Editing a minibinder against a DksA/TraR zinc finger protein

The starting design is a 77-residue, three-helix minibinder, and its target is a DksA/TraR C4-type zinc finger domain-containing protein from Acidimicrobiales. Every structure and binding outcome described here comes from computation, not measurement.

Target sequence: MSDAFAEKRSILEQEKALLLRRIDELTIGGEIDMDYDDDFADRAQVAGEVGENLTLANALGVQLRLVEKALVRMDEGTYGTCEVCTEPIEAERLNILPMTNHCIAHA

Starting binder sequence: SFFVKKLVEQLKKGIEEFVEIAKAEGGVDIESLEFIAKININNFRRYAKKNPDEMTEEKLQKLKQSVLDLIKKLAAQ

Folding the sequences together gives this model.
Amino acid sequence: MSDAFAEKRSILEQEKALLLRRIDELTIGGEIDMDYDDDFADRAQVAGEVGENLTLANALGVQLRLVEKALVRMDEGTYGTCEVCTEPIEAERLNILPMTNHCIAHA
Amino acid sequence: SFFVKKLVEQLKKGIEEFVEIAKAEGGVDIESLEFIAKININNFRRYAKKNPDEMTEEKLQKLKQSVLDLIKKLAAQ
Repeated sequence: MSDAFAEKRSILEQEKALLLRRIDELTIGGEIDMDYDDDFADRAQVAGEVGENLTLANALGVQLRLVEKALVRMDEGTYGTCEVCTEPIEAERLNILPMTNHCIAHA
Repeated sequence: SFFVKKLVEQLKKGIEEFVEIAKAEGGVDIESLEFIAKININNFRRYAKKNPDEMTEEKLQKLKQSVLDLIKKLAAQ
């Protein structure tokens, strides 16, 4: 049937791509940028390897994990309910924070 | 509208003040925090502009605070 959260899924997929690209830029930039002038293929290869180790403790990694978890919860049918109390998350809160898994009381 | 612009500016200022505190304490990647802030400010602006007649100033203030609180929570992780 139709995906009740189709717009939010699209927003989250776009945010995931932005976060992954930014993480790759920060991880690759020091070493690969020195050789980047004419060797675009090396950058793509390193990005693939780094993707397996995206367990960053910084704020980018934390938000990426929230976004990925929200997408998994959409697939499982639990998106939009608070992880702590299982009550529905406020609609307005989901609209501006589509990656949230907590209602305002447990934020 | 004027309210949305004012609230976006207030949100940006609150984030800037928080970023200065985070700089002083250390241990937080400021560039990553600023990148996340841009994403979340854009989500707030997009929704607030898209639905101007459906939201009161009081409701928008609460939502603005929710965005700031999220950014602070992300930085504390």

The binder sits on the target through helices 2 and 3. On helix 2, F35, I36 and I39 cover a largely hydrophobic patch around target L19 and L60, while F44 and Y47 meet target I96. Helix 3 rests against target V62, Q63, E92, I96 and L97. Each variant is made from the parent sequence, meaning the best design up to that point, and is compared with it.

1. E25A shortens a helix 1 glutamate that has no steady contact with the target. Against the parent sequence, the variant likely loses on binding, and it is set aside. The alanine makes no steady contact either, so the contacts do not explain the loss.

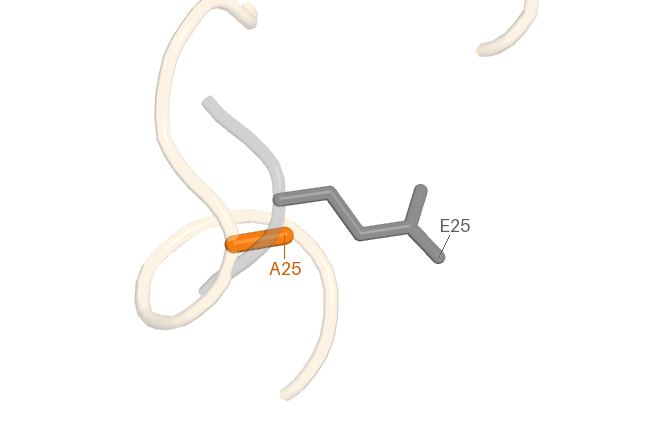
E25A is shown with the old side chain gray and the new one orange; target residues, blue in these close-ups, are too distant to appear here. The close-ups each come from a single predicted structure, whose polar contacts are dashed; some don't hold up in repeat predictions, and the text doesn't count them.

2. I39M replaces a helix 2 isoleucine that lies against target E15 and L19. The bottom line is much poorer predicted binding. No reliable bound arrangement emerges. Methionine is also hydrophobic, so the site may depend on the compact, branched shape of isoleucine.

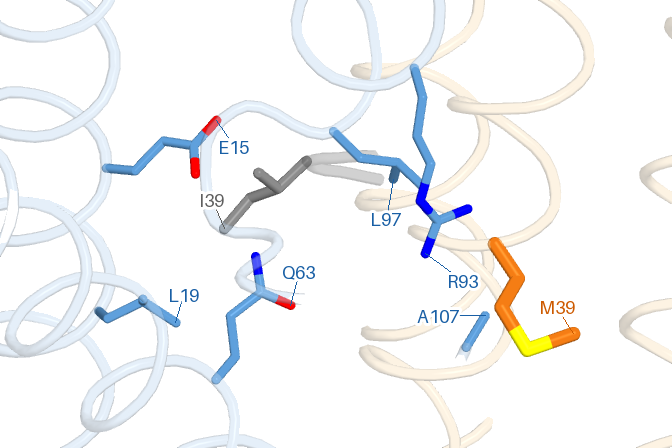
I39M is overlaid on the parent pose near target E15, L19 and Q63.

3. L70N puts a polar amide on helix 3, where leucine touches target L97. This is probably a much worse binder, and its placement becomes uncertain. Asparagine would be a poor partner for the target's leucine, and it may also weaken the binder's helix.

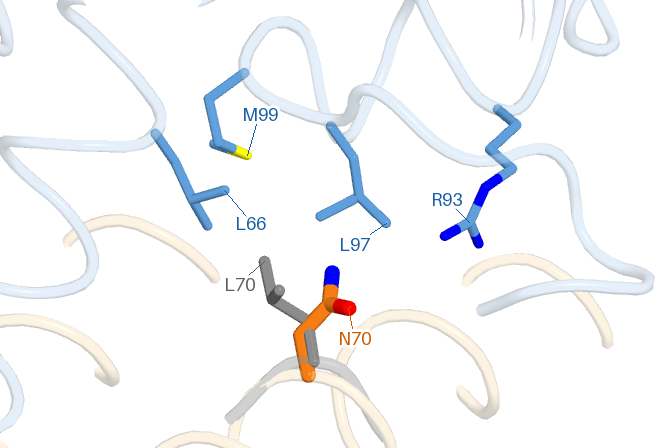
L70N is overlaid on the parent pose near target L66, L97 and M99.

4. D29G removes the side chain of a loop aspartate that only grazes target L26 and N58. The variant likely loses heavily to the parent sequence, with no dependable pose. So little contact is at stake that the cause may be internal: aspartate could help shape the turn into helix 2.

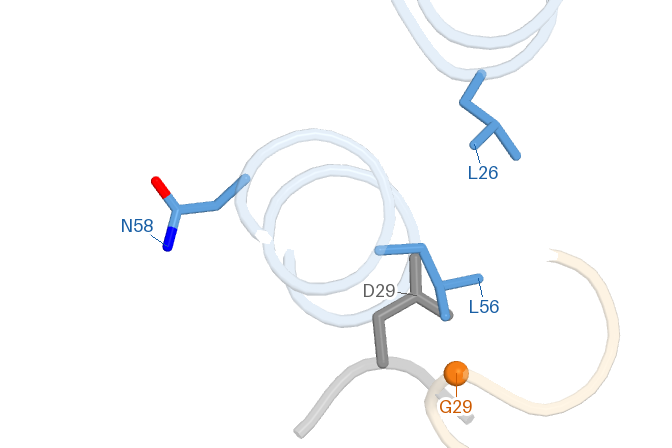
D29G is shown with target L26, L56 and N58.

5. I39E puts a negative charge in place of the isoleucine beside target E15 and L19. Predicted binding comes out far poorer, and the complex cannot be modelled with confidence. Repulsion from target E15 is plausible, but since neutral methionine also fares badly, the shared problem is probably the loss of isoleucine's fit.

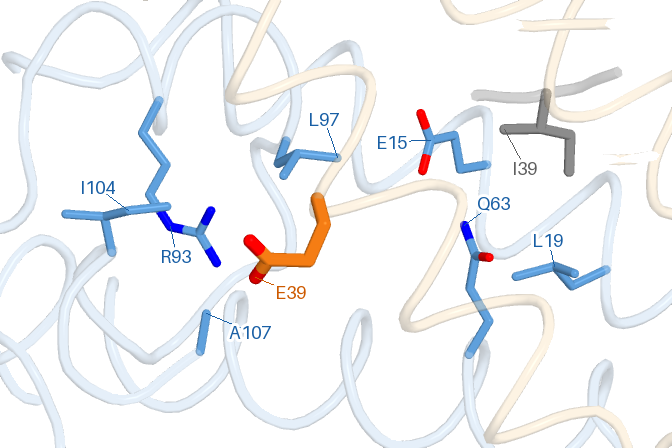
I39E is overlaid on the parent pose near target E15, L19 and R93.

6. E31Q and L74Y come together. Binder E31 forms a salt bridge with target R22, and binder L74 rests on target V62 and Q63. The pair probably makes a much worse binder, with no clear docking arrangement. Losing the charge or crowding in an aromatic ring could be responsible, and this variant cannot separate the two.

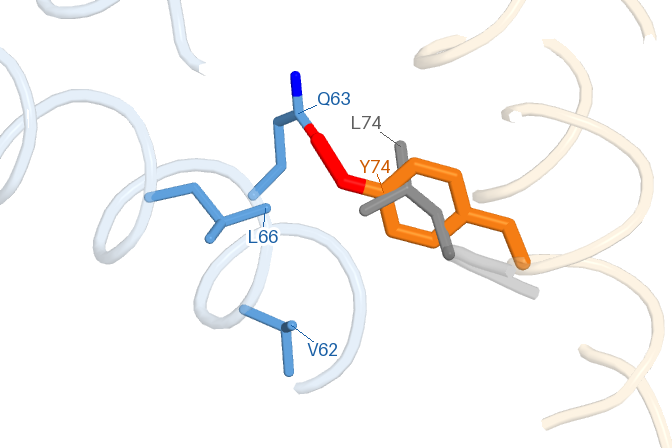
L74Y is shown with target V62, Q63 and L66.

7. V67I adds one carbon to a helix 3 valine at the fringe of target I96 and L97. Against the parent sequence, it likely loses on binding. The isoleucine does settle onto target I96, and binder D29 gains a backbone hydrogen bond with target L56. However, binder F35 loses target L60, and binder Y47 loses its hydrogen bond to target N95. The added bulk may nudge helix 2 out of place.

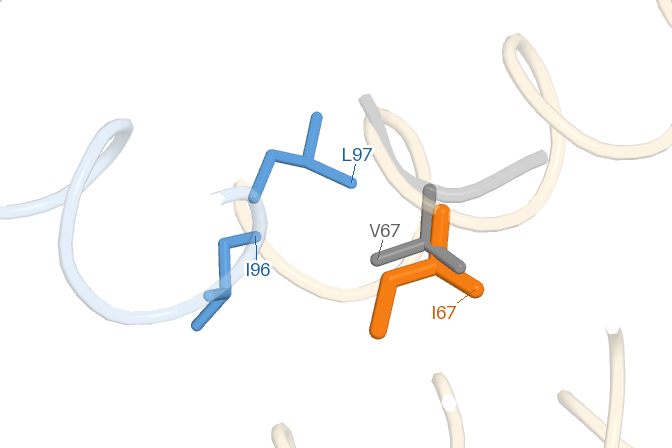
V67I is shown with target I96 and L97.

8. E31I swaps the glutamate paired with target R22 for a hydrophobic residue. The result is much poorer predicted binding and no trustworthy pose. Both replacements tried here remove the negative charge, which suggests that the salt bridge helps anchor this arrangement.

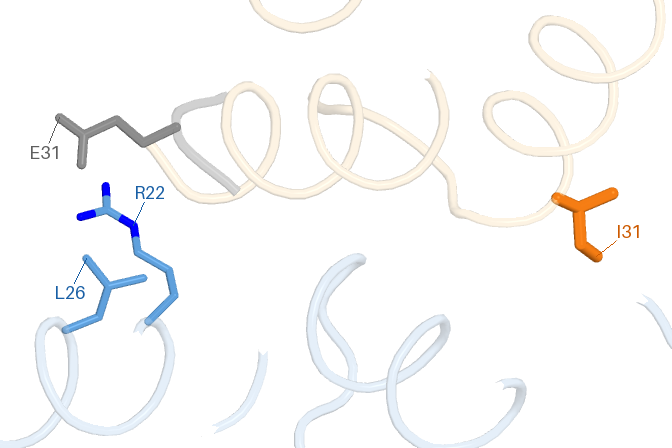
E31I is overlaid on the parent pose near target R22 and L26.

9. I36M lengthens a helix 2 side chain that sits against target A59, L60 and Q63. This is probably a far worse binder, so the starting design remains the parent sequence. The variant finds no convincing position on the target, perhaps because this spot has little room for a longer chain.

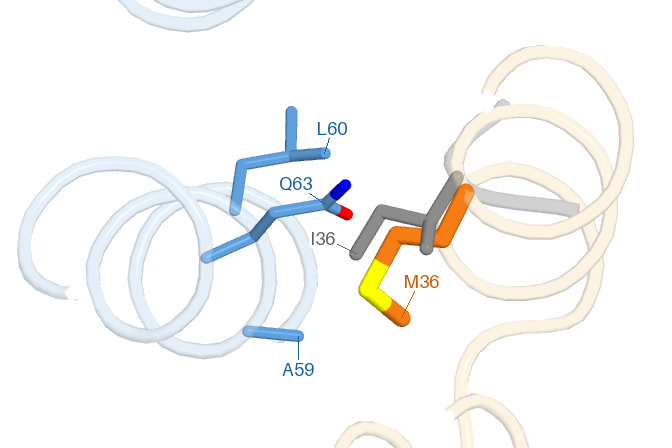
I36M is shown with target A59, L60 and Q63.

10. S32Q extends a small helix 2 residue that touches target L60. The variant likely wins on binding and becomes the parent sequence. Glutamine keeps that contact, lies against and hydrogen-bonds to target N58, and bonds to the backbone of target A59 and L60. Its amide apparently reaches polar groups that serine cannot, outweighing the loss of the bond between binder Y47 and target N95.

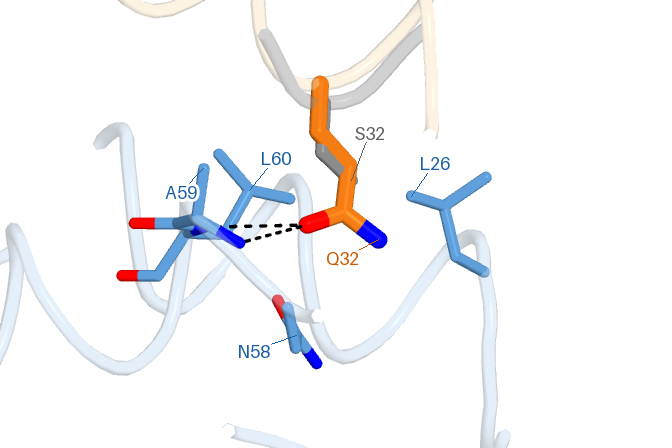
S32Q is shown with target L26, N58, A59 and L60.

11. I36V trims one carbon from the isoleucine against target A59, L60 and Q63. The bottom line is improved predicted binding, and the edit joins S32Q in the parent sequence. Valine keeps all three contacts, and binder N40 regains the hydrogen bond to target Q63 seen in the starting design. Taken with the methionine result, this suggests that a short, branched side chain lets the helix seat more closely.

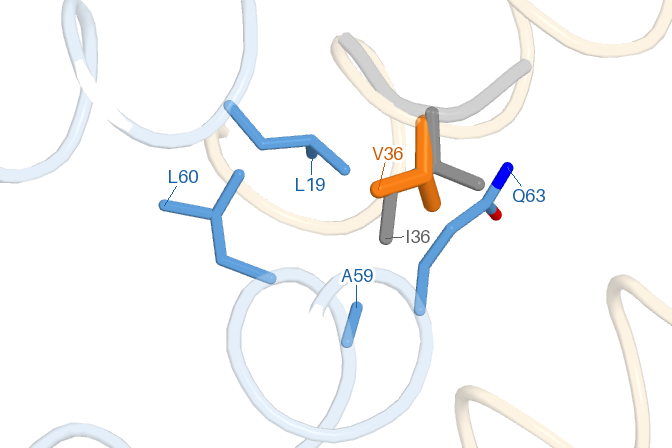
I36V is shown with target L19, A59, L60 and Q63.

12. Q10I and I21A change two helix 1 residues, neither of which has a steady target contact. Together they probably make a better binder, and both are carried forward. The pose shifts and brings helix 1 into the interface. Binder I10 nestles against target E92, R93, I96 and L97, while A21 just brushes target V62. Binder L7 picks up target E92 and I96, and binder L11 also reaches I96. In exchange, binder V36 leaves target A59 and L60, and binder N40 loses its bond to target Q63. The isoleucine may supply a hydrophobic anchor while the alanine makes room, but neither edit is tested alone.

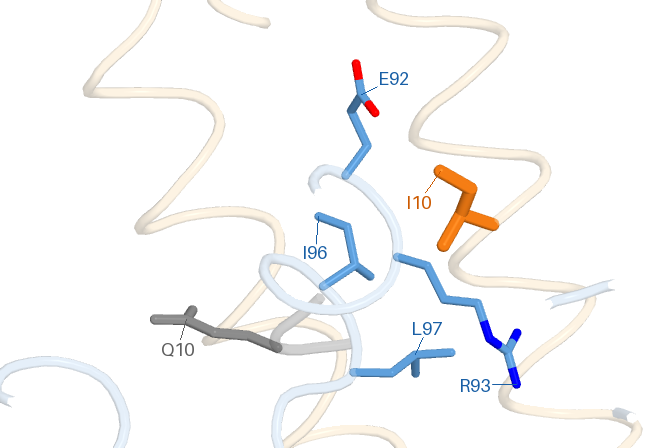
Q10I is shown with target E92, R93, I96 and L97, with the old binder overlaid on the new pose.

13. D29E lengthens the loop aspartate, which now has no steady target contact. Against the parent sequence, it likely loses by a wide margin. The glutamate only skims target A57, and the pose moves. Binder V36 regains target L60 and binder K59 forms a salt bridge with target E92, but binder L7 loses target E92 and I96, and binder I10 loses E92. Since glycine also fares badly, the loop may need the particular geometry of aspartate.

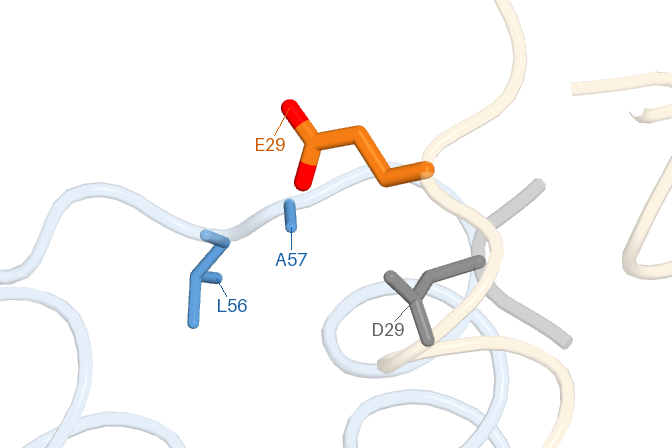
D29E is shown with target L56 and A57.

14. N43M replaces a helix 2 asparagine that hydrogen-bonds to target E15 and touches target P98. Predicted binding is far poorer, and no well-defined complex appears. Methionine cannot donate that hydrogen bond, so it probably leaves the target's carboxylate without a partner.

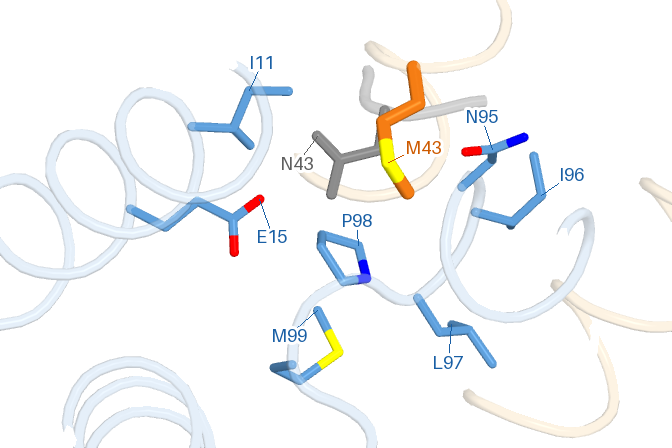
N43M is overlaid on the parent pose near target I11, E15 and P98.

15. I10L and F18A alter two helix 1 contacts. Binder I10 lies against target E92, R93, I96 and L97, and binder F18 covers target A59, V62 and Q63. This is probably a much worse binder, and its pose is unresolved. Removing the ring could leave a gap, and leucine's different branching could spoil the fit, but the loss cannot be assigned to either edit.

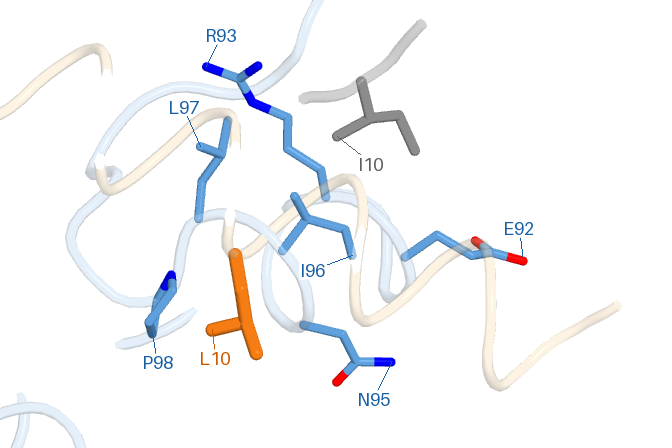
I10L is overlaid on the parent pose near target E92, R93, I96 and L97.

16. F3K puts lysine in place of a helix 1 phenylalanine that only lightly touches target E92. The variant likely loses heavily, and the parent sequence stays. Lysine makes no steady target contact, despite the nearby acid, and the pose shifts. Binder Q32 gains contact with target N58 and binder V36 with target A59 and L60, but binder L7 comes away from target E92 and I96, and binder I10 from E92. The phenylalanine may help hold helix 1 in position.

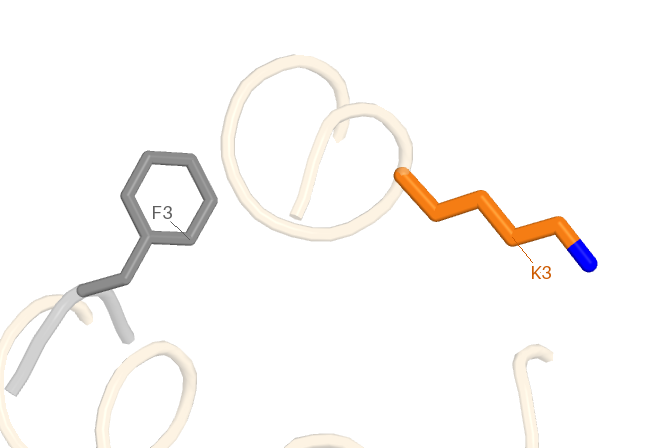
F3K is shown with the old binder overlaid on the new pose and no target residue close enough to draw.

The best design overall is variant 12, carrying Q10I, I21A, S32Q and I36V. It is predicted to bind far better than the starting design, through a confidently modelled interface made by helices 1 and 2.

Final binder sequence: SFFVKKLVEILKKGIEEFVEAAKAEGGVDIEQLEFVAKININNFRRYAKKNPDEMTEEKLQKLKQSVLDLIKKLAAQ

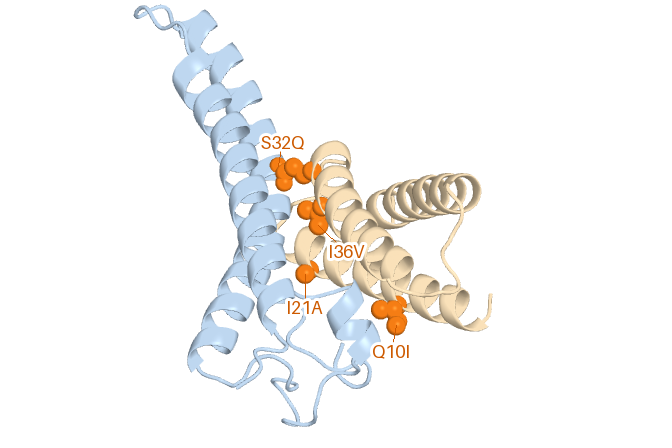
The final complex has the target in pale blue, the binder in pale orange and the side chains that differ from the start as orange spheres.

The predictions favor a binder that covers two largely hydrophobic regions of this target. Around target L18, L19 and L60, they favor aromatic F35 and branched I39 on the binder, with short V36 alongside at target Q63. Around target I96 and L97, they favor a cluster of binder L7, I10, L11, F44 and Y47. Binder F18 adds a ring over target A59, V62 and Q63, with a small alanine nearby at position 21. Several of these positions are never edited alone, so their roles are inferred from contacts.

Among polar contacts, the predictions favor glutamine at binder position 32 to reach the target backbone at L56, A59 and L60, and asparagine at 43 to bond with target E15. The final model also pairs binder E17 with target R93, binder K50 with target E7, and binder Y47 once more with target N95.

The predictions disfavor methionine at binder positions 36, 39 and 43 and an acid at 39. In the starting pose, they also disfavor losing the charge at 31, adding bulk at 67 and placing asparagine at 70. Finally, they favor keeping binder F3 and D29, as well as E25, which meets target N58 and V62 in the final pose. Even a residue with little target contact can be costly to change.